The target was a molecular chaperone of the TorD family from Armatimonadota.

Target sequence: MQSTESNVRQEPSSGKILGINPDAKGSRKSRPRRKGRNLSPERQASLALARSRMYLLLSLGFRYPSEETFECLKIECEAVREAIRKGFLPAATADGSLQEEVERLAAFLEDLDFPKFEAEYLRVFTHVITSDCHPCETAYTATHLFQQANKLSDLNGFYRAFGVTPGTERPDHISVEAEFMAYLAQKEARAASTGRPRRASAMYRTQVAFLETHLGPWVRVFAKFVAIKAPSGPHHCLANLVSRFFPWEFAEQGARVHEISGPPKPLPLMQQKEMETEDDECPVFELACSRQGVLGTHADTFGLGGDD

Starting minibinder sequence: MSDENKKPLPGSVYIVDLGPDPADQVFDMVDRGLDDREALRILLAVVRRTAREIAAEDLEERDR

Structure prediction before any mutation:
Amino acid sequence: MQSTESNVRQEPSSGKILGINPDAKGSRKSRPRRKGRNLSPERQASLALARSRMYLLLSLGFRYPSEETFECLKIECEAVREAIRKGFLPAATADGSLQEEVERLAAFLEDLDFPKFEAEYLRVFTHVITSDCHPCETAYTATHLFQQANKLSDLNGFYRAFGVTPGTERPDHISVEAEFMAYLAQKEARAASTGRPRRASAMYRTQVAFLETHLGPWVRVFAKFVAIKAPSGPHHCLANLVSRFFPWEFAEQGARVHEISGPPKPLPLMQQKEMETEDDECPVFELACSRQGVLGTHADTFGLGGDD
Amino acid sequence: MSDENKKPLPGSVYIVDLGPDPADQVFDMVDRGLDDREALRILLAVVRRTAREIAAEDLEERDR
């Protein structure tokens, strides 16, 4: 995982902090406390990378698949199996075995071809008939369009602050939120492995904030409904991994997550309404299916690199 | 092994790199001694300001 990134970024010259009061009463109250403090930089990096692999597995597992991402899913499944074997992820948590579920998942992925995996995804996550296990945060946490818009803007605020944006999926889709967690964990690992322990700690705290604000409140309820909709198969395994991993993850990272308990109640996305009034193009129902929108040909679409 | 160099890079398909990374500036300050709790507070303020800017842009597009 050795990135070639160096600290070549220009240093900010401003010593001015945004006026946030750092010395409020009880300035250390409720601070997240990660278990396993005082880790060597190498062990911190290894643990963060292992968590990153779990998040990538979940992102790929719950995303609308392509042949390419189906192969990536197998790669991340093996990476998680290896992380467990090396002791960088627990083989079991208080909520059950991670090892057994990832082994079952691997077996399903070896037996399925892509068309069958795609068919299973569509069966579980179809939005046309039901929203039994809607894969987007605001279906679980927003009751009005104003609340939805605020949550989506806040998610995009997180992404843009770190120089990224969702490609074609909604900002609140499980695959995007999980990938962002993987991205932050990778940045933590790089900071730790390159002698920047305070940066690594700040990256860790950002992960906690994102878990508490966005991913944590709904991810386990989502998994519960996935397991009901898919009583067997690869998505059942993925749902069990969520249910067993996240209570451990919250405790391990010191995240204080207030989980919701209700079923999803998806709201129409405002962008869909605008598209319907302009053109006869049929917007994809449920934004998880909006892959018909431009898949970001990401590195190619922004022309980064040779245009200096 | 050497064949792993040809595997797809995880995660790059779903998140587009926008180039500028305001968080890097905050974390550069952490490298220079800024407390990591203060860095998180500054970062969250940046997140909120960015979110408000996005919301304002959306309102301007609808205000015809």

All structures and binding outcomes described here were predicted by computation, and none was measured.

The first variant carried M29F, in the binder's first helix, where methionine only grazed target I17. The mutation was predicted to disfavor binding, and the starting design remained the baseline. The variant could not be placed reliably on the target, so no contacts were available to explain the loss.

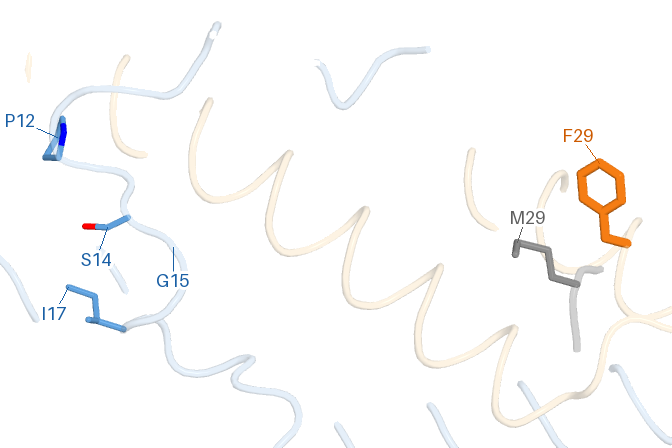
M29F, with the old side chain in gray, the new one in orange, and target P12, S14, G15 and I17 in blue. These views use one predicted model apiece and draw its polar contacts as dashes; a bond that most other predictions lack is treated as absent in the text.

G33D altered the loop between the binder's helices, where glycine lightly touched target R198. Introduced into the baseline, it produced a predicted loss in binding and was dropped. An acid beside an arginine might have formed a salt bridge, but no dependable bound structure emerged. The loop may have needed the backbone freedom of glycine.

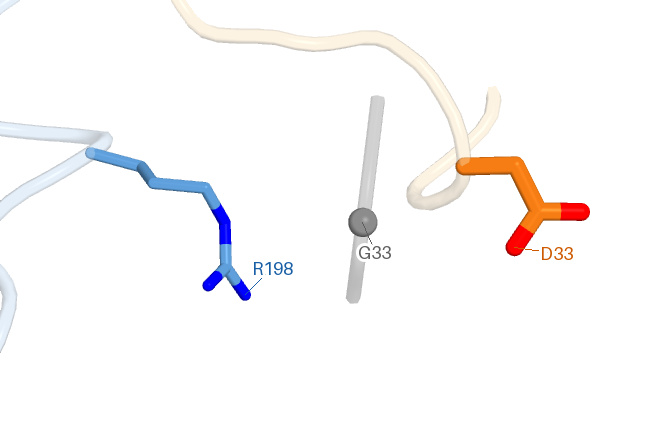
G33D beside target R198, with the variant laid onto the earlier design's pose.

G33E replaced the same glycine near target R198 with a longer acid. Compared with the baseline, its computed binding was judged worse, and glycine stayed. The binder's placement was again uncertain. Extra reach had not rescued the charge, which suggested that the difficulty lay in giving up glycine.

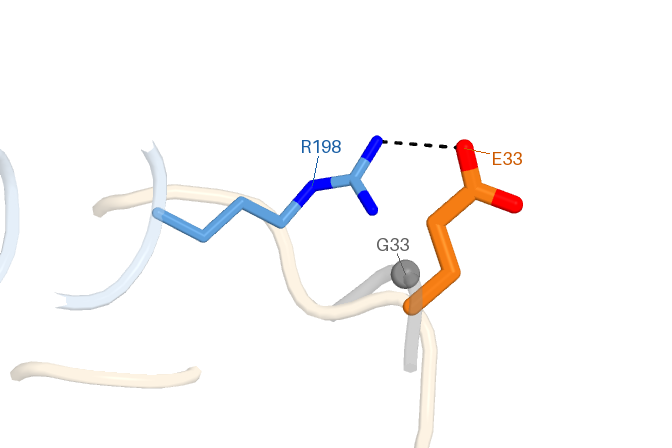
G33E beside target R198.

T50L lay in the binder's second helix, where threonine rested against target G157 and R160. When compared with the baseline, it produced far tighter predicted binding and was carried forward. The binder shifted, and leucine settled against target R160 and A161. It probably made a better nonpolar partner for the alanine and the hydrocarbon stem of the arginine. Leucine also favors a helical backbone more than threonine does, which may have helped.

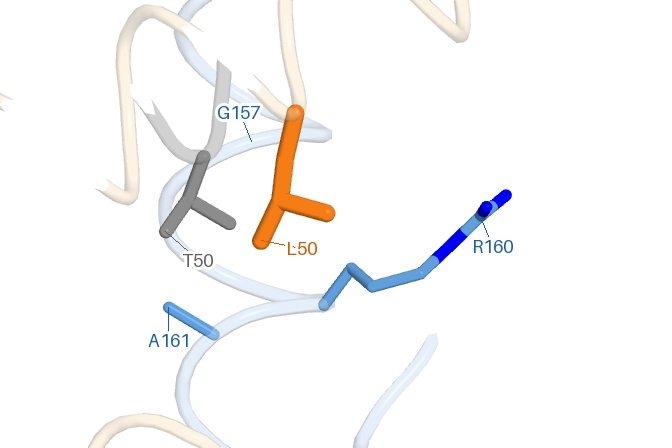
T50L with target G157, R160 and A161.

The next variant combined V13L and D36E. In the binder's strand, V13 touched target V164, V176 and E179, sharing a backbone hydrogen bond with E179. In the second helix, D36 lay against target A202, hydrogen-bonded to S201 and formed a salt bridge with R205. Put simply, the pair was predicted to make the binder hold the target more tightly, and both mutations joined the baseline.

In the adjusted pose, L13 kept valine's neighbors and also reached target Y159, T165, P166 and F180. Binder E36 stayed against target S201, A202 and R205 but made its salt bridge with R198. Fuller occupation of a largely hydrophobic patch and a better-placed charge were both plausible causes, but neither mutation was tested alone.

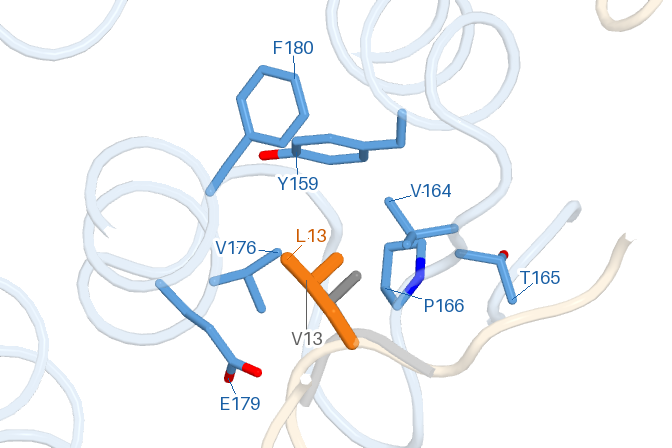
V13L among target Y159, V164, T165, P166, V176, E179 and F180, with the old binder laid onto the new pose.

L44W enlarged a residue of the binder's second helix that leaned on target F158. In the model this mutation disfavored binding, so leucine was retained. Tryptophan reached target T206 and A209 as well as F158, but the binder moved. Among other rearrangements, binder S12 lost its hydrogen bond to target R63, and binder E36 switched its salt bridge from target R198 to R205. Accommodating the large ring apparently cost more than its added contacts returned.

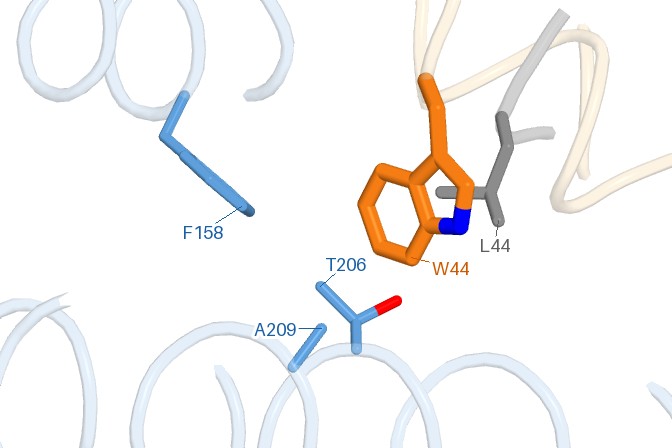
L44W with target F158, T206 and A209.

A23L sat near the start of the binder's first helix, where alanine touched target F162 and made a backbone-to-backbone hydrogen bond with A161. Placed in the baseline, it produced a large loss in predicted binding and was discarded. Leucine touched both target residues, but the hydrogen bond disappeared as the pose changed. Binder D21 also lost target F162, binder F27 lost target A202, and the salt bridge from binder D24 to target R199 broke. A small side chain was probably what had let the two backbones approach closely.

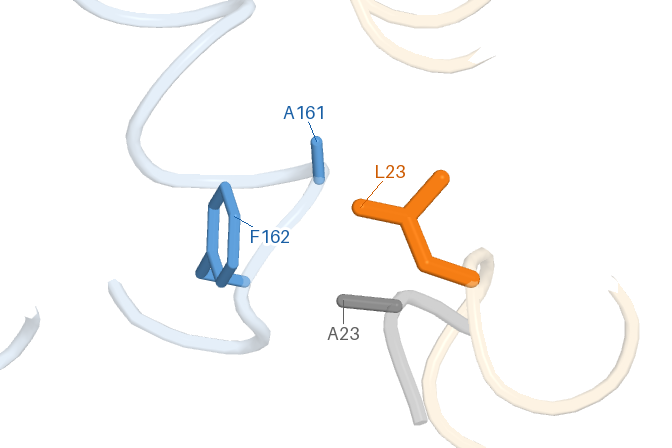
A23L with target A161 and F162.

P10F changed the loop before the binder's strand, where proline shared a backbone hydrogen bond with target R63. Against the baseline, this variant's predicted binding was judged better, and it became the new baseline. Phenylalanine kept that bond, added one with target E179, and lay against L56, E179 and Q186. As the binder repositioned, its G11 gained a backbone hydrogen bond to target E179 and its S12 met target S175. The ring likely supplied useful packing, while removing proline may have freed the loop to align its backbone.

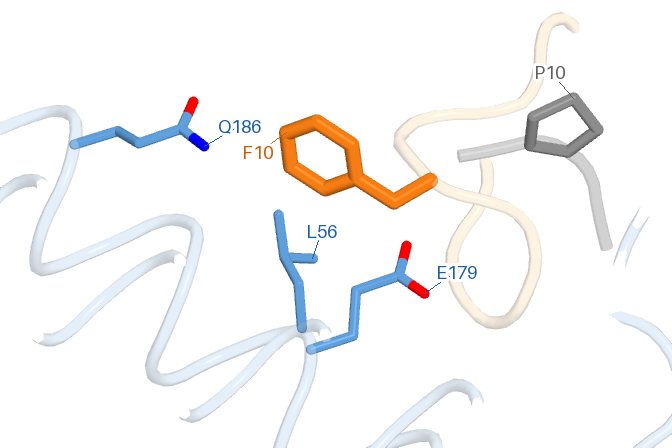
P10F with target L56, E179 and Q186, the old binder laid onto the new pose.

D21N removed a charge just before the binder's first helix, where aspartate contacted target F162. Relative to the baseline, it produced equivalent modelled binding and was not kept. Asparagine touched target A161 and G163 in addition to F162, and binder D24 gained a salt bridge with target K187. The charge at position 21 therefore seemed dispensable when the shape was preserved.

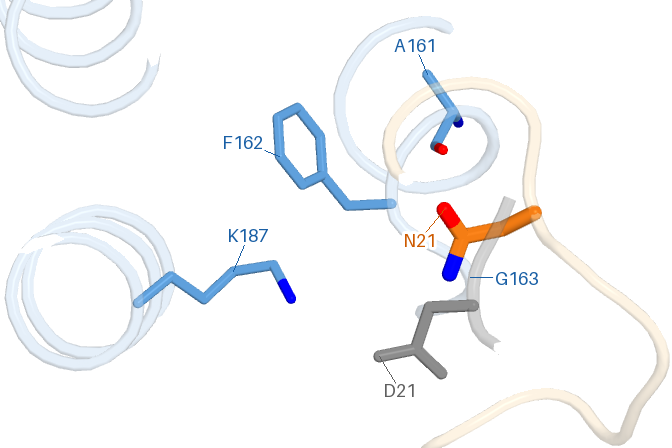
D21N with target A161, F162, G163 and K187.

F10K replaced the binder's loop phenylalanine, which lay against target L56, E179 and Q186. In short, the binder was expected to stick less tightly, and F10 was retained. Lysine preserved the backbone hydrogen bond with target R63 but rested on C72 in an altered pose. Binder L9 lost target Y183, while binder G11 and S12 lost contacts with target E179. A flexible, charged chain seemed unable to anchor the loop as the ring had.

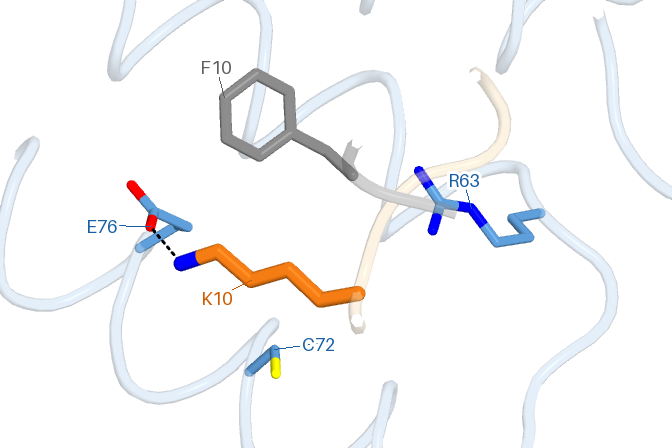
F10K with target R63, C72 and E76, the old binder laid onto the new pose.

V47H and E61Q were made together in the binder's second helix. V47 sat against target G157 and F158, whereas E61 had no lasting target contact. The pair was predicted to disfavor binding strongly, and neither was kept. The binder shifted, with histidine still on target G157 and F158 and now hydrogen-bonded to D154; binder Q61 remained unengaged. Crowding a larger, polar ring into valine's place was the likelier cause, although the two effects were not separated.

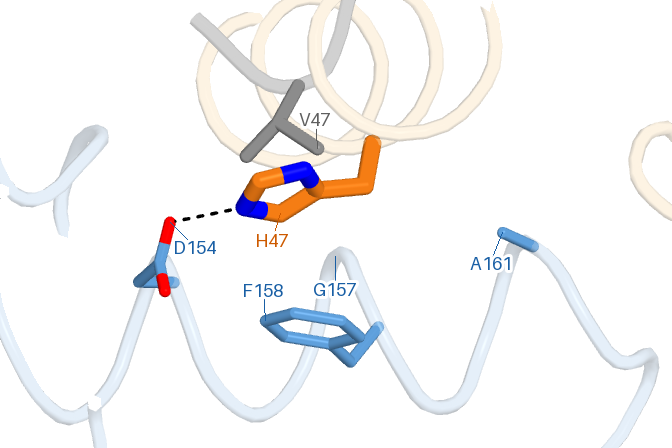
V47H with target D154, G157, F158 and A161.

K6R exchanged one positive residue for another in the binder's opening loop, where lysine only brushed target T165 and P166. Introduced into the baseline, it produced no net change in predicted binding and was set aside. The pose moved and binder D24 paired with target K187, but arginine made the same glancing contacts, probably too slight to matter.

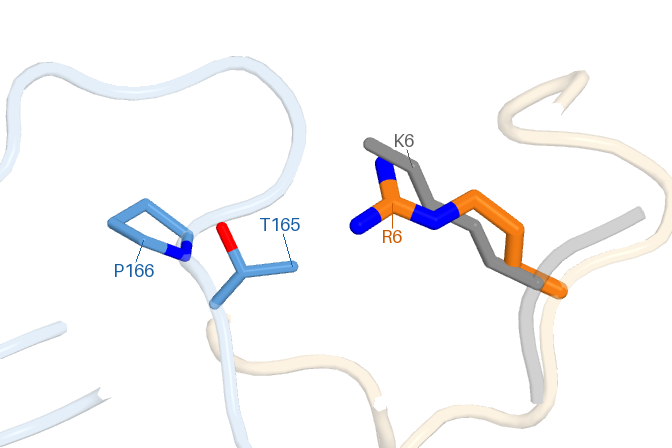
K6R near target T165 and P166, with the old binder laid onto the new pose.

Another variant paired V16M with E61L. Just after the binder's strand, V16 touched target V164 and T165 and made a backbone-to-backbone hydrogen bond with G163; in the second helix, E61 had no regular target partner. Computed binding was judged equivalent, and the baseline stood. Methionine kept valine's contacts and added packing against target R160 and G163, binder D24 paired with target K187, and binder L61 found no partner. The preserved backbone bond may have mattered more than the extra side-chain reach.

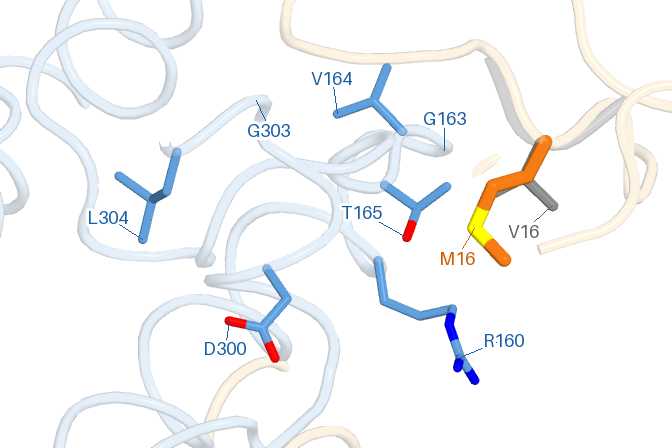
V16M with target R160, G163, V164, T165, D300, G303 and L304.

R49N altered a position in the binder's second helix that made no consistent contact with the target. Compared with the baseline, it gave equivalent predicted binding and was not adopted. Asparagine did not engage the target either, which probably explained the indifference.

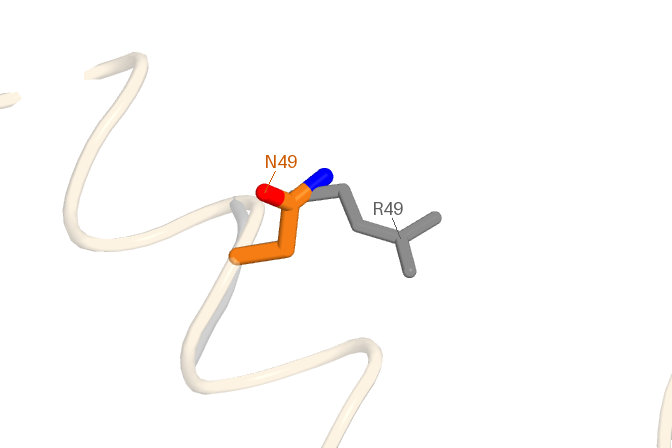
R49N, with the old binder laid onto the new pose and no target residue close enough to draw.

R62L lay near the end of the same helix, where arginine had no stable hold on the target. Put simply, the binder was predicted to stick much as before, and arginine stayed. Leucine formed no lasting contact, so its hydrophobic surface presumably had little to contribute.

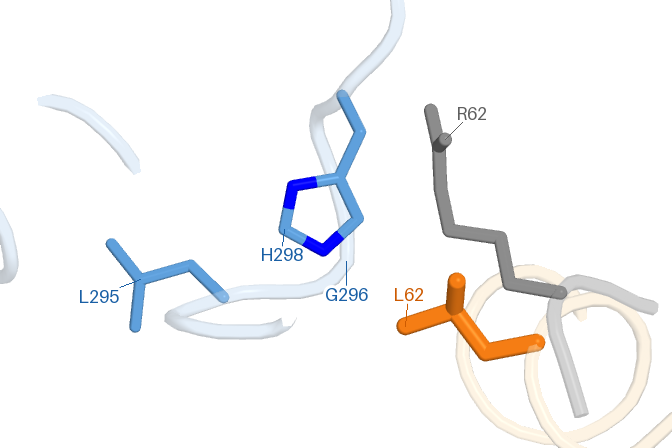
R62L with target L295, G296 and H298.

G33S put a small, uncharged side chain in the loop between the binder's helices, where glycine now shared a backbone hydrogen bond with target R198. The mutation disfavored binding in the prediction and was dropped. Serine had no persistent target contact, although binder F10 gained one with target Y183. Since serine and both acids had all fared worse, the loop probably depended on glycine's small size or unusual backbone angles.

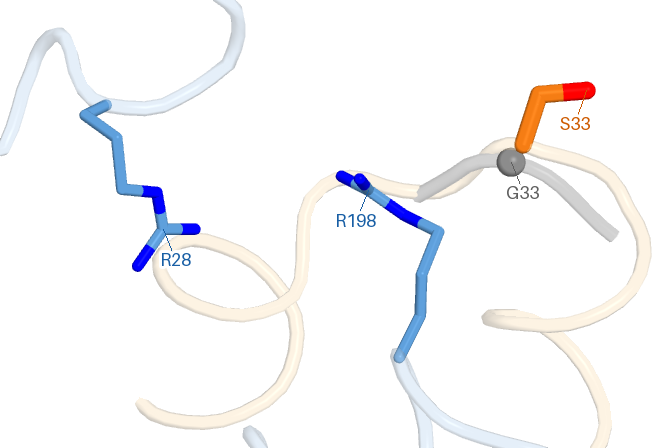
G33S with target R28 and R198.

F27H changed a ring in the binder's first helix that nestled among target F162, R199, A202 and M203, with a backbone hydrogen bond to R199. Introduced into the baseline, it produced no net change in computed binding, and phenylalanine was kept. Histidine preserved all these contacts. As the pose adjusted, binder L34 and E36 lost their bonds with target R198, while binder D24 gained a salt bridge with target K187. A flat ring seemed sufficient here even when more polar.

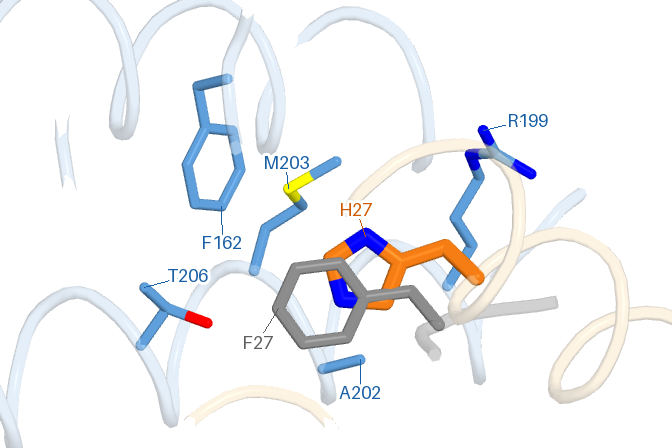
F27H with target F162, R199, A202, M203 and T206.

The best design overall carried P10F, V13L, D36E and T50L. It was predicted to bind far better than the starting design, and its interface was modelled with confidence.

Final sequence: MSDENKKPLFGSLYIVDLGPDPADQVFDMVDRGLDEREALRILLAVVRRLAREIAAEDLEERDR

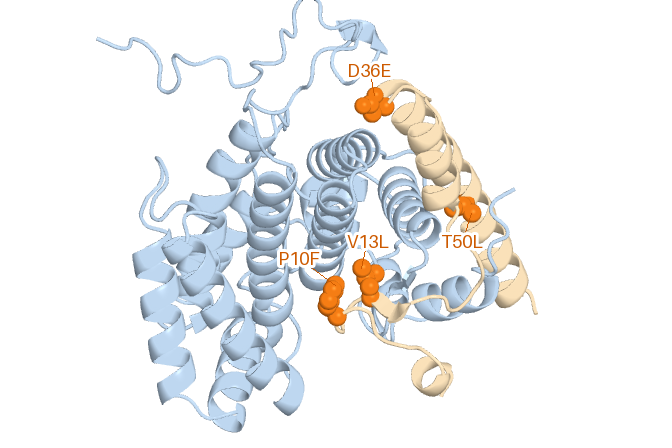
The whole final complex, with the target in pale blue, the binder in pale orange, and side chains that differ from the start as orange spheres.

Taken together, the predictions favored a binder with an aromatic residue at position 10, against target L56, E179 and Q186, and leucine at position 50, against target R160 and A161. They also favored, as a pair, leucine at 13 in the patch around target V164 and F180 and glutamate at 36 near target R198. Either phenylalanine or histidine served at 27. These side chains were supported by backbone hydrogen bonds from binder S12, Y14, V16 and A23 to the target stretch from A161 to G167, and by salt bridges from binder D24, D28 and D31 to target R199.

Where the fit appeared close, the predictions favored restraint: alanine at 23, glycine at 33, leucine rather than tryptophan at 44, and probably valine rather than histidine at 47. They also disfavored lysine at 10 and phenylalanine at 29, while the mutations tried at 6, 16, 21, 49 and 62 offered no advantage. Added contacts alone did not ensure better predicted binding, and larger side chains seemed to help only where this target had room for them.